The target is dihydrofolate reductase from Henosepilachna vigintioctopunctata.

Target sequence: MVLQYNLITTITENLGIGKDNELPFDLPTIVEYCETFCAQTKDKTKKNLMIFGRKTWDSLKDDEKPLFGLINFVLTSRDDLDVSKYPDVYVFHSWKDMNDKLINPEFKKKYETIWIGGGTELYDYAQKSEHFFRAYIMRLKKFYESDVFFPKLVDNVRRIDDERLPKGIQFHDGVEWEFEAWENTNLPKN

Starting nanobody, numbered sequentially along the chain: QVQLQESGGGTVQPGGSLKLSCSAAPEITFSVSTMGWFRQAPGQEREFVAGIYWKTGGTYYADSVKGRFTISRDNAMNAVYLQMNSVKAEDTAVYYCAASKAKRFTPRAEKYDYWGQGTQVTVSS

Computed backbone of the complex, before any changes:
Amino acid sequence: MVLQYNLITTITENLGIGKDNELPFDLPTIVEYCETFCAQTKDKTKKNLMIFGRKTWDSLKDDEKPLFGLINFVLTSRDDLDVSKYPDVYVFHSWKDMNDKLINPEFKKKYETIWIGGGTELYDYAQKSEHFFRAYIMRLKKFYESDVFFPKLVDNVRRIDDERLPKGIQFHDGVEWEFEAWENTNLPKN
Amino acid sequence: QVQLQESGGGTVQPGGSLKLSCSAAPEITFSVSTMGWFRQAPGQEREFVAGIYWKTGGTYYADSVKGRFTISRDNAMNAVYLQMNSVKAEDTAVYYCAASKAKRFTPRAEKYDYWGQGTQVTVSS
């Protein structure tokens, strides 16, 4: 069974992904684009899956929990998170236990795409994993003060064309940005 | 002045199709991020059906309707639509158009600021 991790992130020109436990920017159109892109599936009976850390979960407002239209996987070493009131939310304490769930034959039928939604530690682990498949990056062409950063992409990636992405430089909310797709060059070819 | 007005409700057979429309005042579409549809069956709370980001057109669906219903909008006409296909008995409800000023999409009815009066959809053979 081959798992495929797809990183998804919006990064500033200075690689920022957070400031004071929030996004370093207020760009509603760009956020809407990311949310709806992550939720799209080919099979309407399935959902995509988003993996993120406890700090990311805690940064969501009450009405943002859970991320709608997605299966939510919260990865944390802490054992005090109760998600029983939320549909399609799961808590894991290790990558191994989480991966065991992902490869379960009955559970695998429920999802299409595995998104890694951060923070920095999860992005770094995922891109160094044997399961690393792609990184989808919404790159802003503007500096924002930040205190949390996206790790540098590993060297073994190449830019790819993905027909689902808008082509070239986009302009929304007064900011230029580009939606990039990068693919791991070390993948076995089939 | 009516801010949101639904139309298109009626009786439809199981497996059939029906299209609902919602006309919005321009003041609403200038101020909201999301428009959508909720429904309420007798004795039940209102439940989210489908939503659309007004400016970008990104869509969300409740699991119970995904693949069967399609939400769309026409920015020029200030209108939102719900195409209901392959309808089932459990789709019988009053359908409400709603709009939210919230910055982010939410399926939670209490976060919607504007509501239409509702249109009845009845699925019966």

All structures and changes in binding described here come from computation, and none has been measured.

## Variant 1

The starting nanobody, our first reference, takes two CDR3 swaps: R to L at position 104 and K to I at position 111. R104 touches target V31 and forms a salt bridge with E35, while K111 rests against target D63. Predicted affinity falls sharply. No reliable pose emerges, but removing positive charges beside acidic residues is a plausible cause.

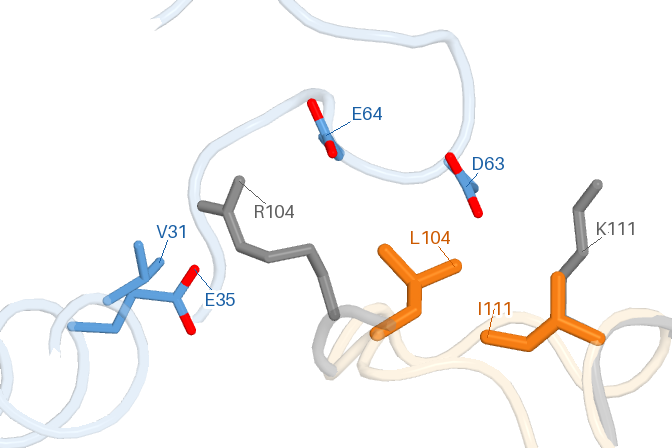
R to L at position 104 and K to I at position 111, overlaid on the reference pose, with old side chains gray, new ones orange and target V31, E35 and D63 blue. The close-ups each come from a single predicted structure, whose polar contacts are dashed; some don't hold up in repeat predictions, and the text doesn't count them.

## Variant 2

CDR2 receives T to S at position 56 and G to Q at position 58. T56 lies against target E32 and hydrogen-bonds to it, and G58 grazes target T36. The variant ranks far lower. Its placement is uncertain, so contacts cannot explain the drop.

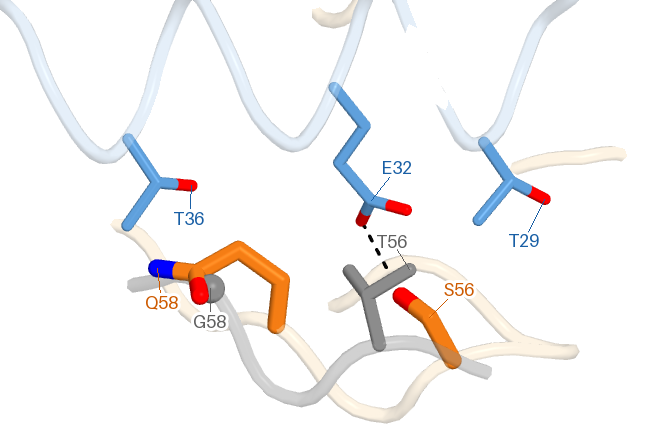
T to S at position 56 and G to Q at position 58, near target T29, E32 and T36.

## Variant 3

The swaps are Y to K at position 60 and F to L at position 105. Both original rings contact target F68, and Y60 also touches target T36 and hydrogen-bonds to E35. By the model, binding is much less likely. No dependable pose results, perhaps because F68 loses its aromatic partners.

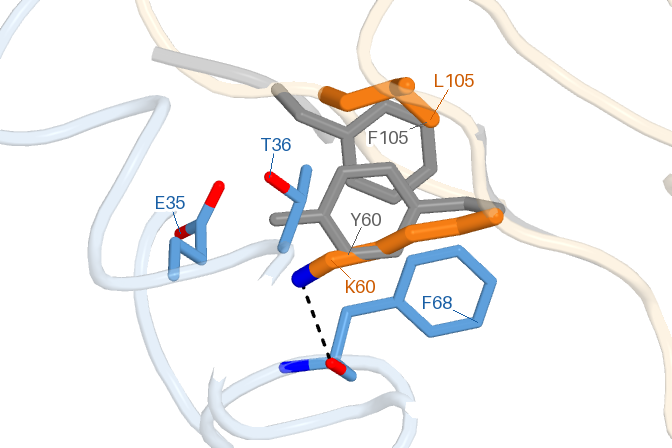
Y to K at position 60 and F to L at position 105, with target E35, T36 and F68.

## Variant 4

Y to K at position 53 accompanies Y to V at position 60. Both tyrosines hydrogen-bond to target E35, and between them they cover target E32, T36 and F68. Predicted affinity is far lower. The complex is unresolved, though a positive charge seems a poor substitute for these broad rings.

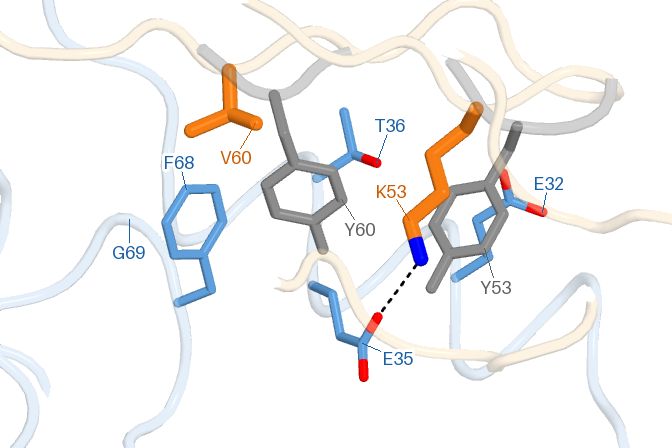
Y to K at position 53 and Y to V at position 60, with target E32, E35, T36 and F68.

## Variant 5

This variant carries T to Y at position 59 and R to Y at position 104. T59 only brushes target T36 and Q40, whereas R104 pairs with target E35 and touches V31. The modelled interaction gets weaker.

Y59 gains packing and hydrogen bonds with target Q40, and Y104 lies against target P28 and V31. These gains apparently cannot offset losing the salt bridge, along with the hydrogen bonds from binder T56 and T106 to target E32 and D63.

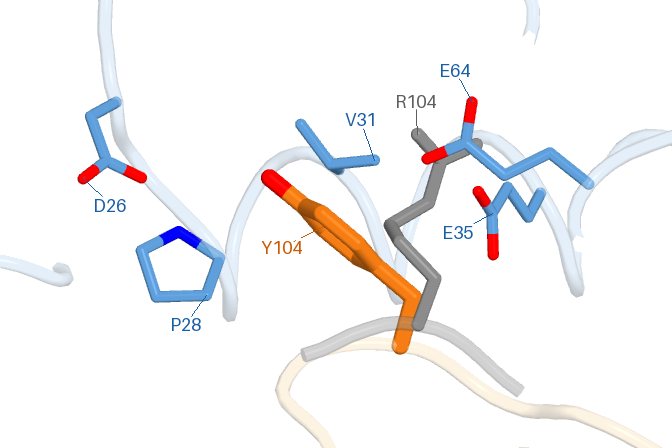
R to Y at position 104, among target P28, V31 and E35.

## Variant 6

T to V at position 56 comes with R to K at position 108. T56 hydrogen-bonds to target E32, while R108 bonds to the target's D62 backbone and touches D63. Predicted affinity rises, and both swaps enter the new reference.

V56 nestles against target E32, Y33 and T36, and K108 keeps the arginine's contacts. Binder Y53 and Y60 lose touch with T36, and Y60 gives up its hydrogen bond to target E35. Nonpolar packing along the helix may explain the gain, although neither swap is tested alone.

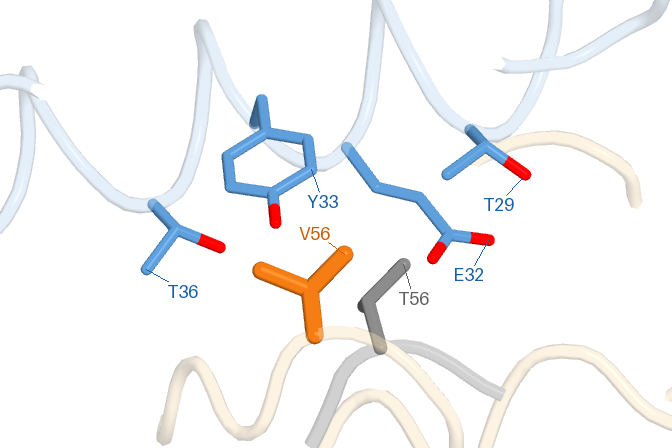
T to V at position 56, beside target E32, Y33 and T36.

## Variant 7

Next come Y to K at position 53 and G to K at position 58. Y53 contacts target E32 and hydrogen-bonds to E35, while G58 scarcely reaches target T36. The variant ranks far below the reference. It finds no convincing pose, again suggesting that charge cannot replace the tyrosine's fit.

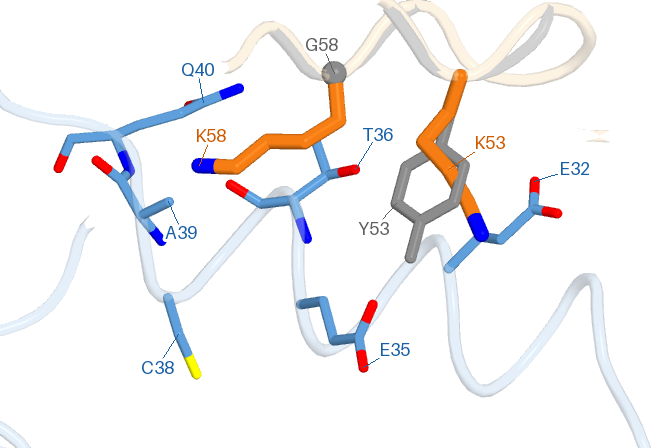
Y to K at position 53 and G to K at position 58, overlaid on the reference pose near target E32, E35 and T36.

## Variant 8

Y to M at position 53 is paired with Y to W at position 60. Y53 engages target E32 and E35, and Y60 leans on target F68. Predicted affinity is lower.

W60 spreads across target E35, T36, A39 and F68. M53 still touches E32 but lacks the E35 hydrogen bond, and binder V56 loses contact with E32 and T36. Those losses probably outweigh the larger ring's coverage.

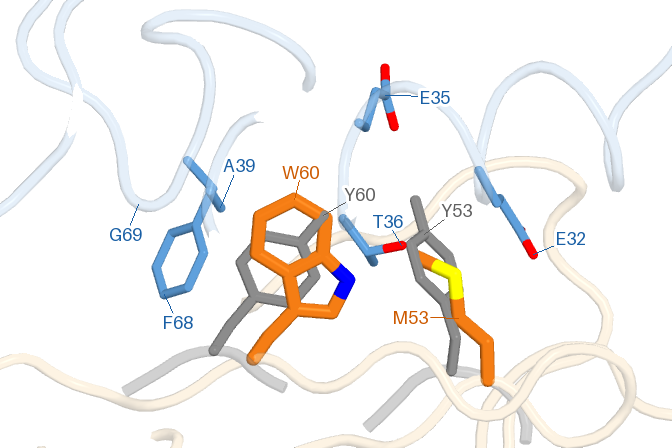
Y to W at position 60 and Y to M at position 53, with target E32, E35, A39 and F68.

## Variant 9

The swaps are S to K at position 33, in CDR1, and P to V at position 107. Binder S33 skims target E32, and P107 sits against target F68. The model finds this variant less likely to bind.

K33 reaches target P28 without forming a salt bridge, V107 retains the F68 contact, and binder R104 regains target V31. Binder K108 loses its hydrogen bond to target D62, possibly because proline helped shape the loop.

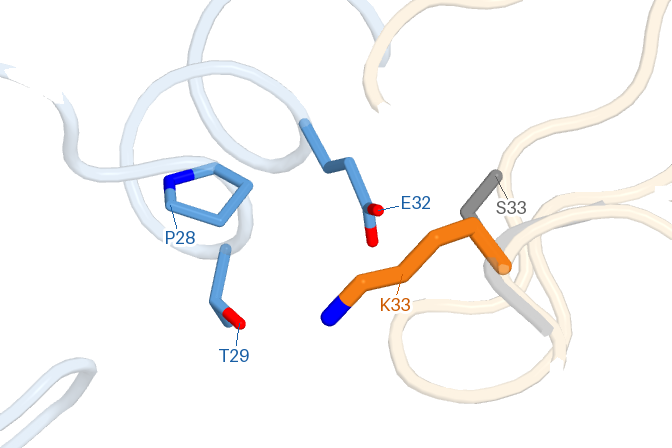
S to K at position 33, near target P28, T29 and E32.

## Variant 10

V to S at position 56 joins T to L at position 106. V56 contacts target E32, Y33 and T36, and T106 hydrogen-bonds to the target's D63 backbone. The modelled interaction gets much weaker.

S56 trades its packing for a hydrogen bond to E32, while binder Y53 and Y60 return to T36. L106 touches target D63 and E64, but the backbone bond disappears, as does that from binder K108 to target D62. Either swap could be responsible.

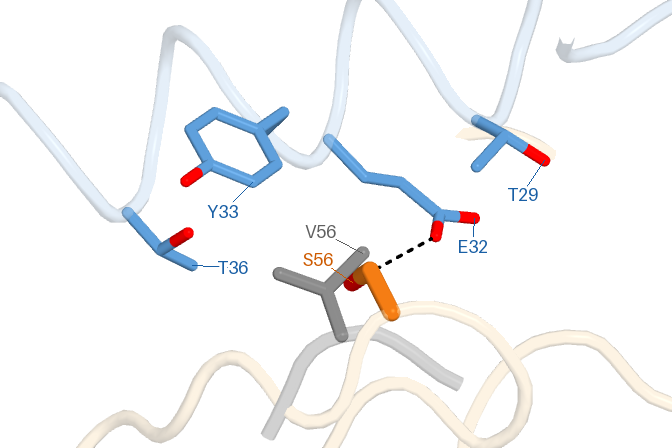
V to S at position 56, beside target E32, Y33 and T36.

## Variant 11

This variant combines Y to D at position 53 with T to I at position 106. The original residues hydrogen-bond to target E35 and the D63 backbone, respectively. Predicted affinity falls steeply. No pose is trustworthy, but aspartate may repel the target's glutamates, and isoleucine lacks threonine's hydroxyl.

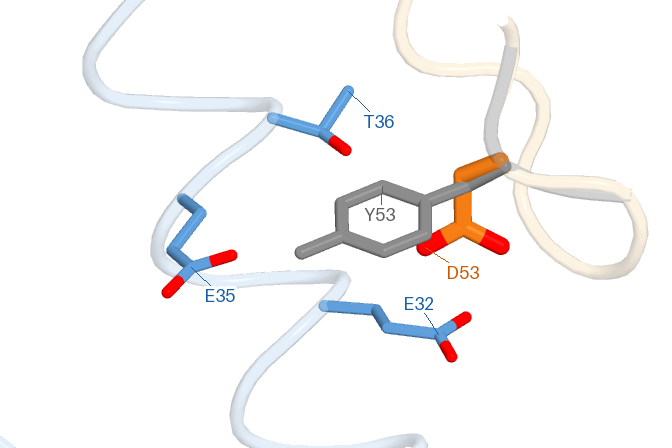
Y to D at position 53, overlaid on the reference pose with target E32, E35 and T36.

## Variant 12

CDR3 takes R to A at position 104 and F to V at position 105. R104 forms the salt bridge with target E35, and F105 meets target F68. Binding becomes far less likely, by the model. The nanobody's placement is unclear, and the shorter side chains may reach neither partner.

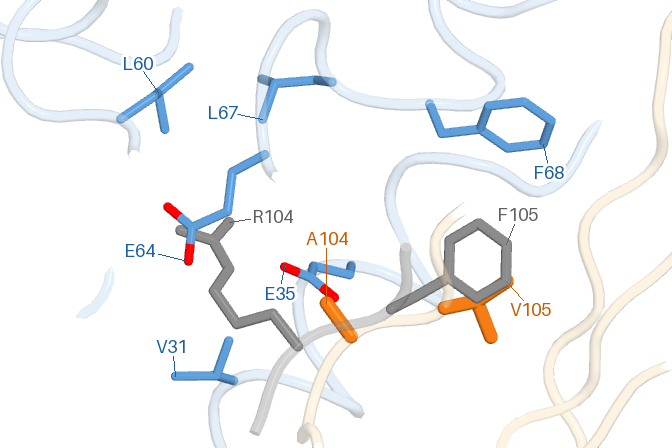
R to A at position 104 and F to V at position 105, overlaid on the reference pose near target E35, E64 and F68.

## Variant 13

Y to F at position 53 comes with P to R at position 107. Y53 touches target E32 and hydrogen-bonds to E35, while P107 contacts target F68. The pair ranks much lower. Without a credible pose, the missing hydroxyl and a bulky charge beside F68 both remain possible causes.

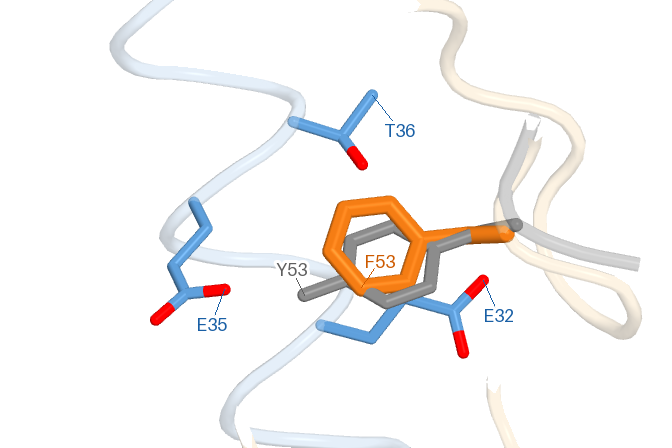
Y to F at position 53, with target E32, E35 and T36.

## Variant 14

Here the swaps are R to G at position 104 and P to K at position 107, replacing partners of target E35 and F68, respectively. Predicted affinity is much lower. The model settles on no clear arrangement, perhaps reflecting a lost salt bridge and a floppier CDR3.

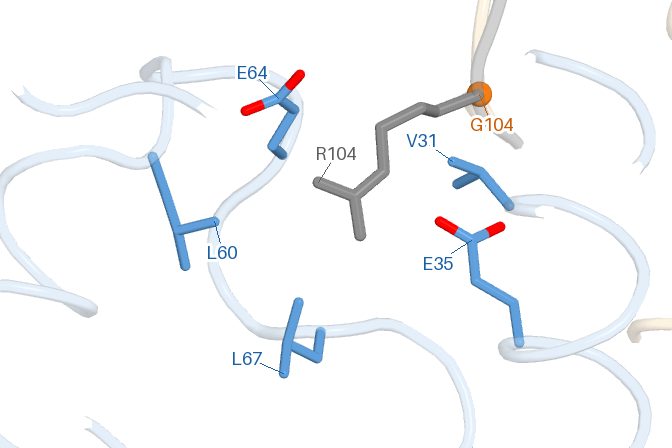
R to G at position 104, among target V31, E35, L60 and E64.

## Variant 15

K to R at position 55 accompanies K to S at position 111. Binder K55 hardly contacts target T29 and E32, while K111 rests on target D63 and now forms a salt bridge with it. The modelled interaction gets stronger, and both swaps are kept.

R55 lies against target P28, hydrogen-bonds to T29 and forms a salt bridge with E32. S111 stays against D63 with a hydrogen bond, and binder V56 loses target T36. Arginine's broad guanidinium group plausibly suits this site, but its contribution is not isolated.

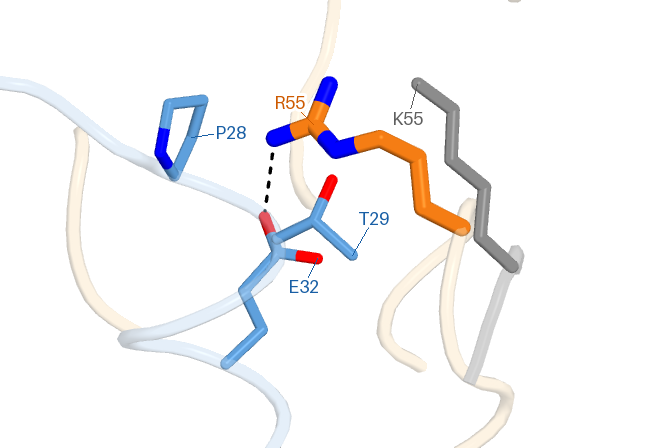
K to R at position 55, beside target P28, T29 and E32.

## What the predictions favor

Variant 15 is the best design, carrying R55, V56, K108 and S111. It ranks far higher than the start, with moderate confidence in its predicted interface.

Final sequence: QVQLQESGGGTVQPGGSLKLSCSAAPEITFSVSTMGWFRQAPGQEREFVAGIYWRVGGTYYADSVKGRFTISRDNAMNAVYLQMNSVKAEDTAVYYCAASKAKRFTPKAESYDYWGQGTQVTVSS

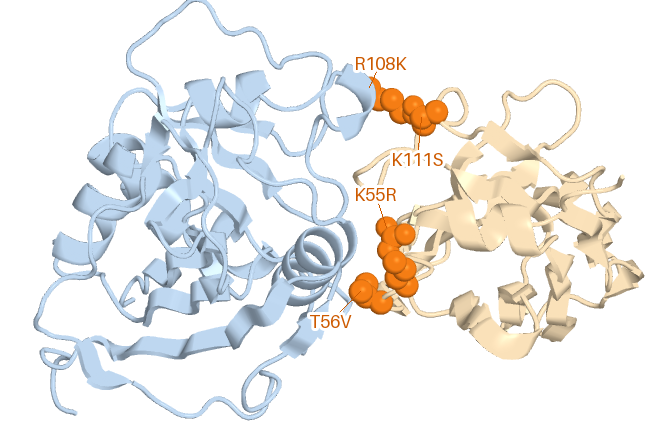
The final complex, with the target pale blue, the binder pale orange and side chains that differ from the start as orange spheres.

The predictions favor a binder that surrounds target F68 with rings, here F48, Y60, F105 and P107. They also favor well-placed positive charges: binder R55 at target E32, K103 at target D26, and R104 at target E35 and E64. Along the target helix, the preferred binder has a tyrosine at 53 to hydrogen-bond with E35 and a small nonpolar residue at 56. Near target D62 and D63, it offers hydrogen-bond donors at 106, 108 and 111.

The predictions discourage replacing binder Y53, Y60, R104, F105 or P107, putting serine at 56, or making 106 nonpolar. Variants that add lysine at 33, 53, 58, 60 or 107 also rank lower, despite the acidic surface. Because every variant carries two swaps, these preferences for individual positions remain inferences.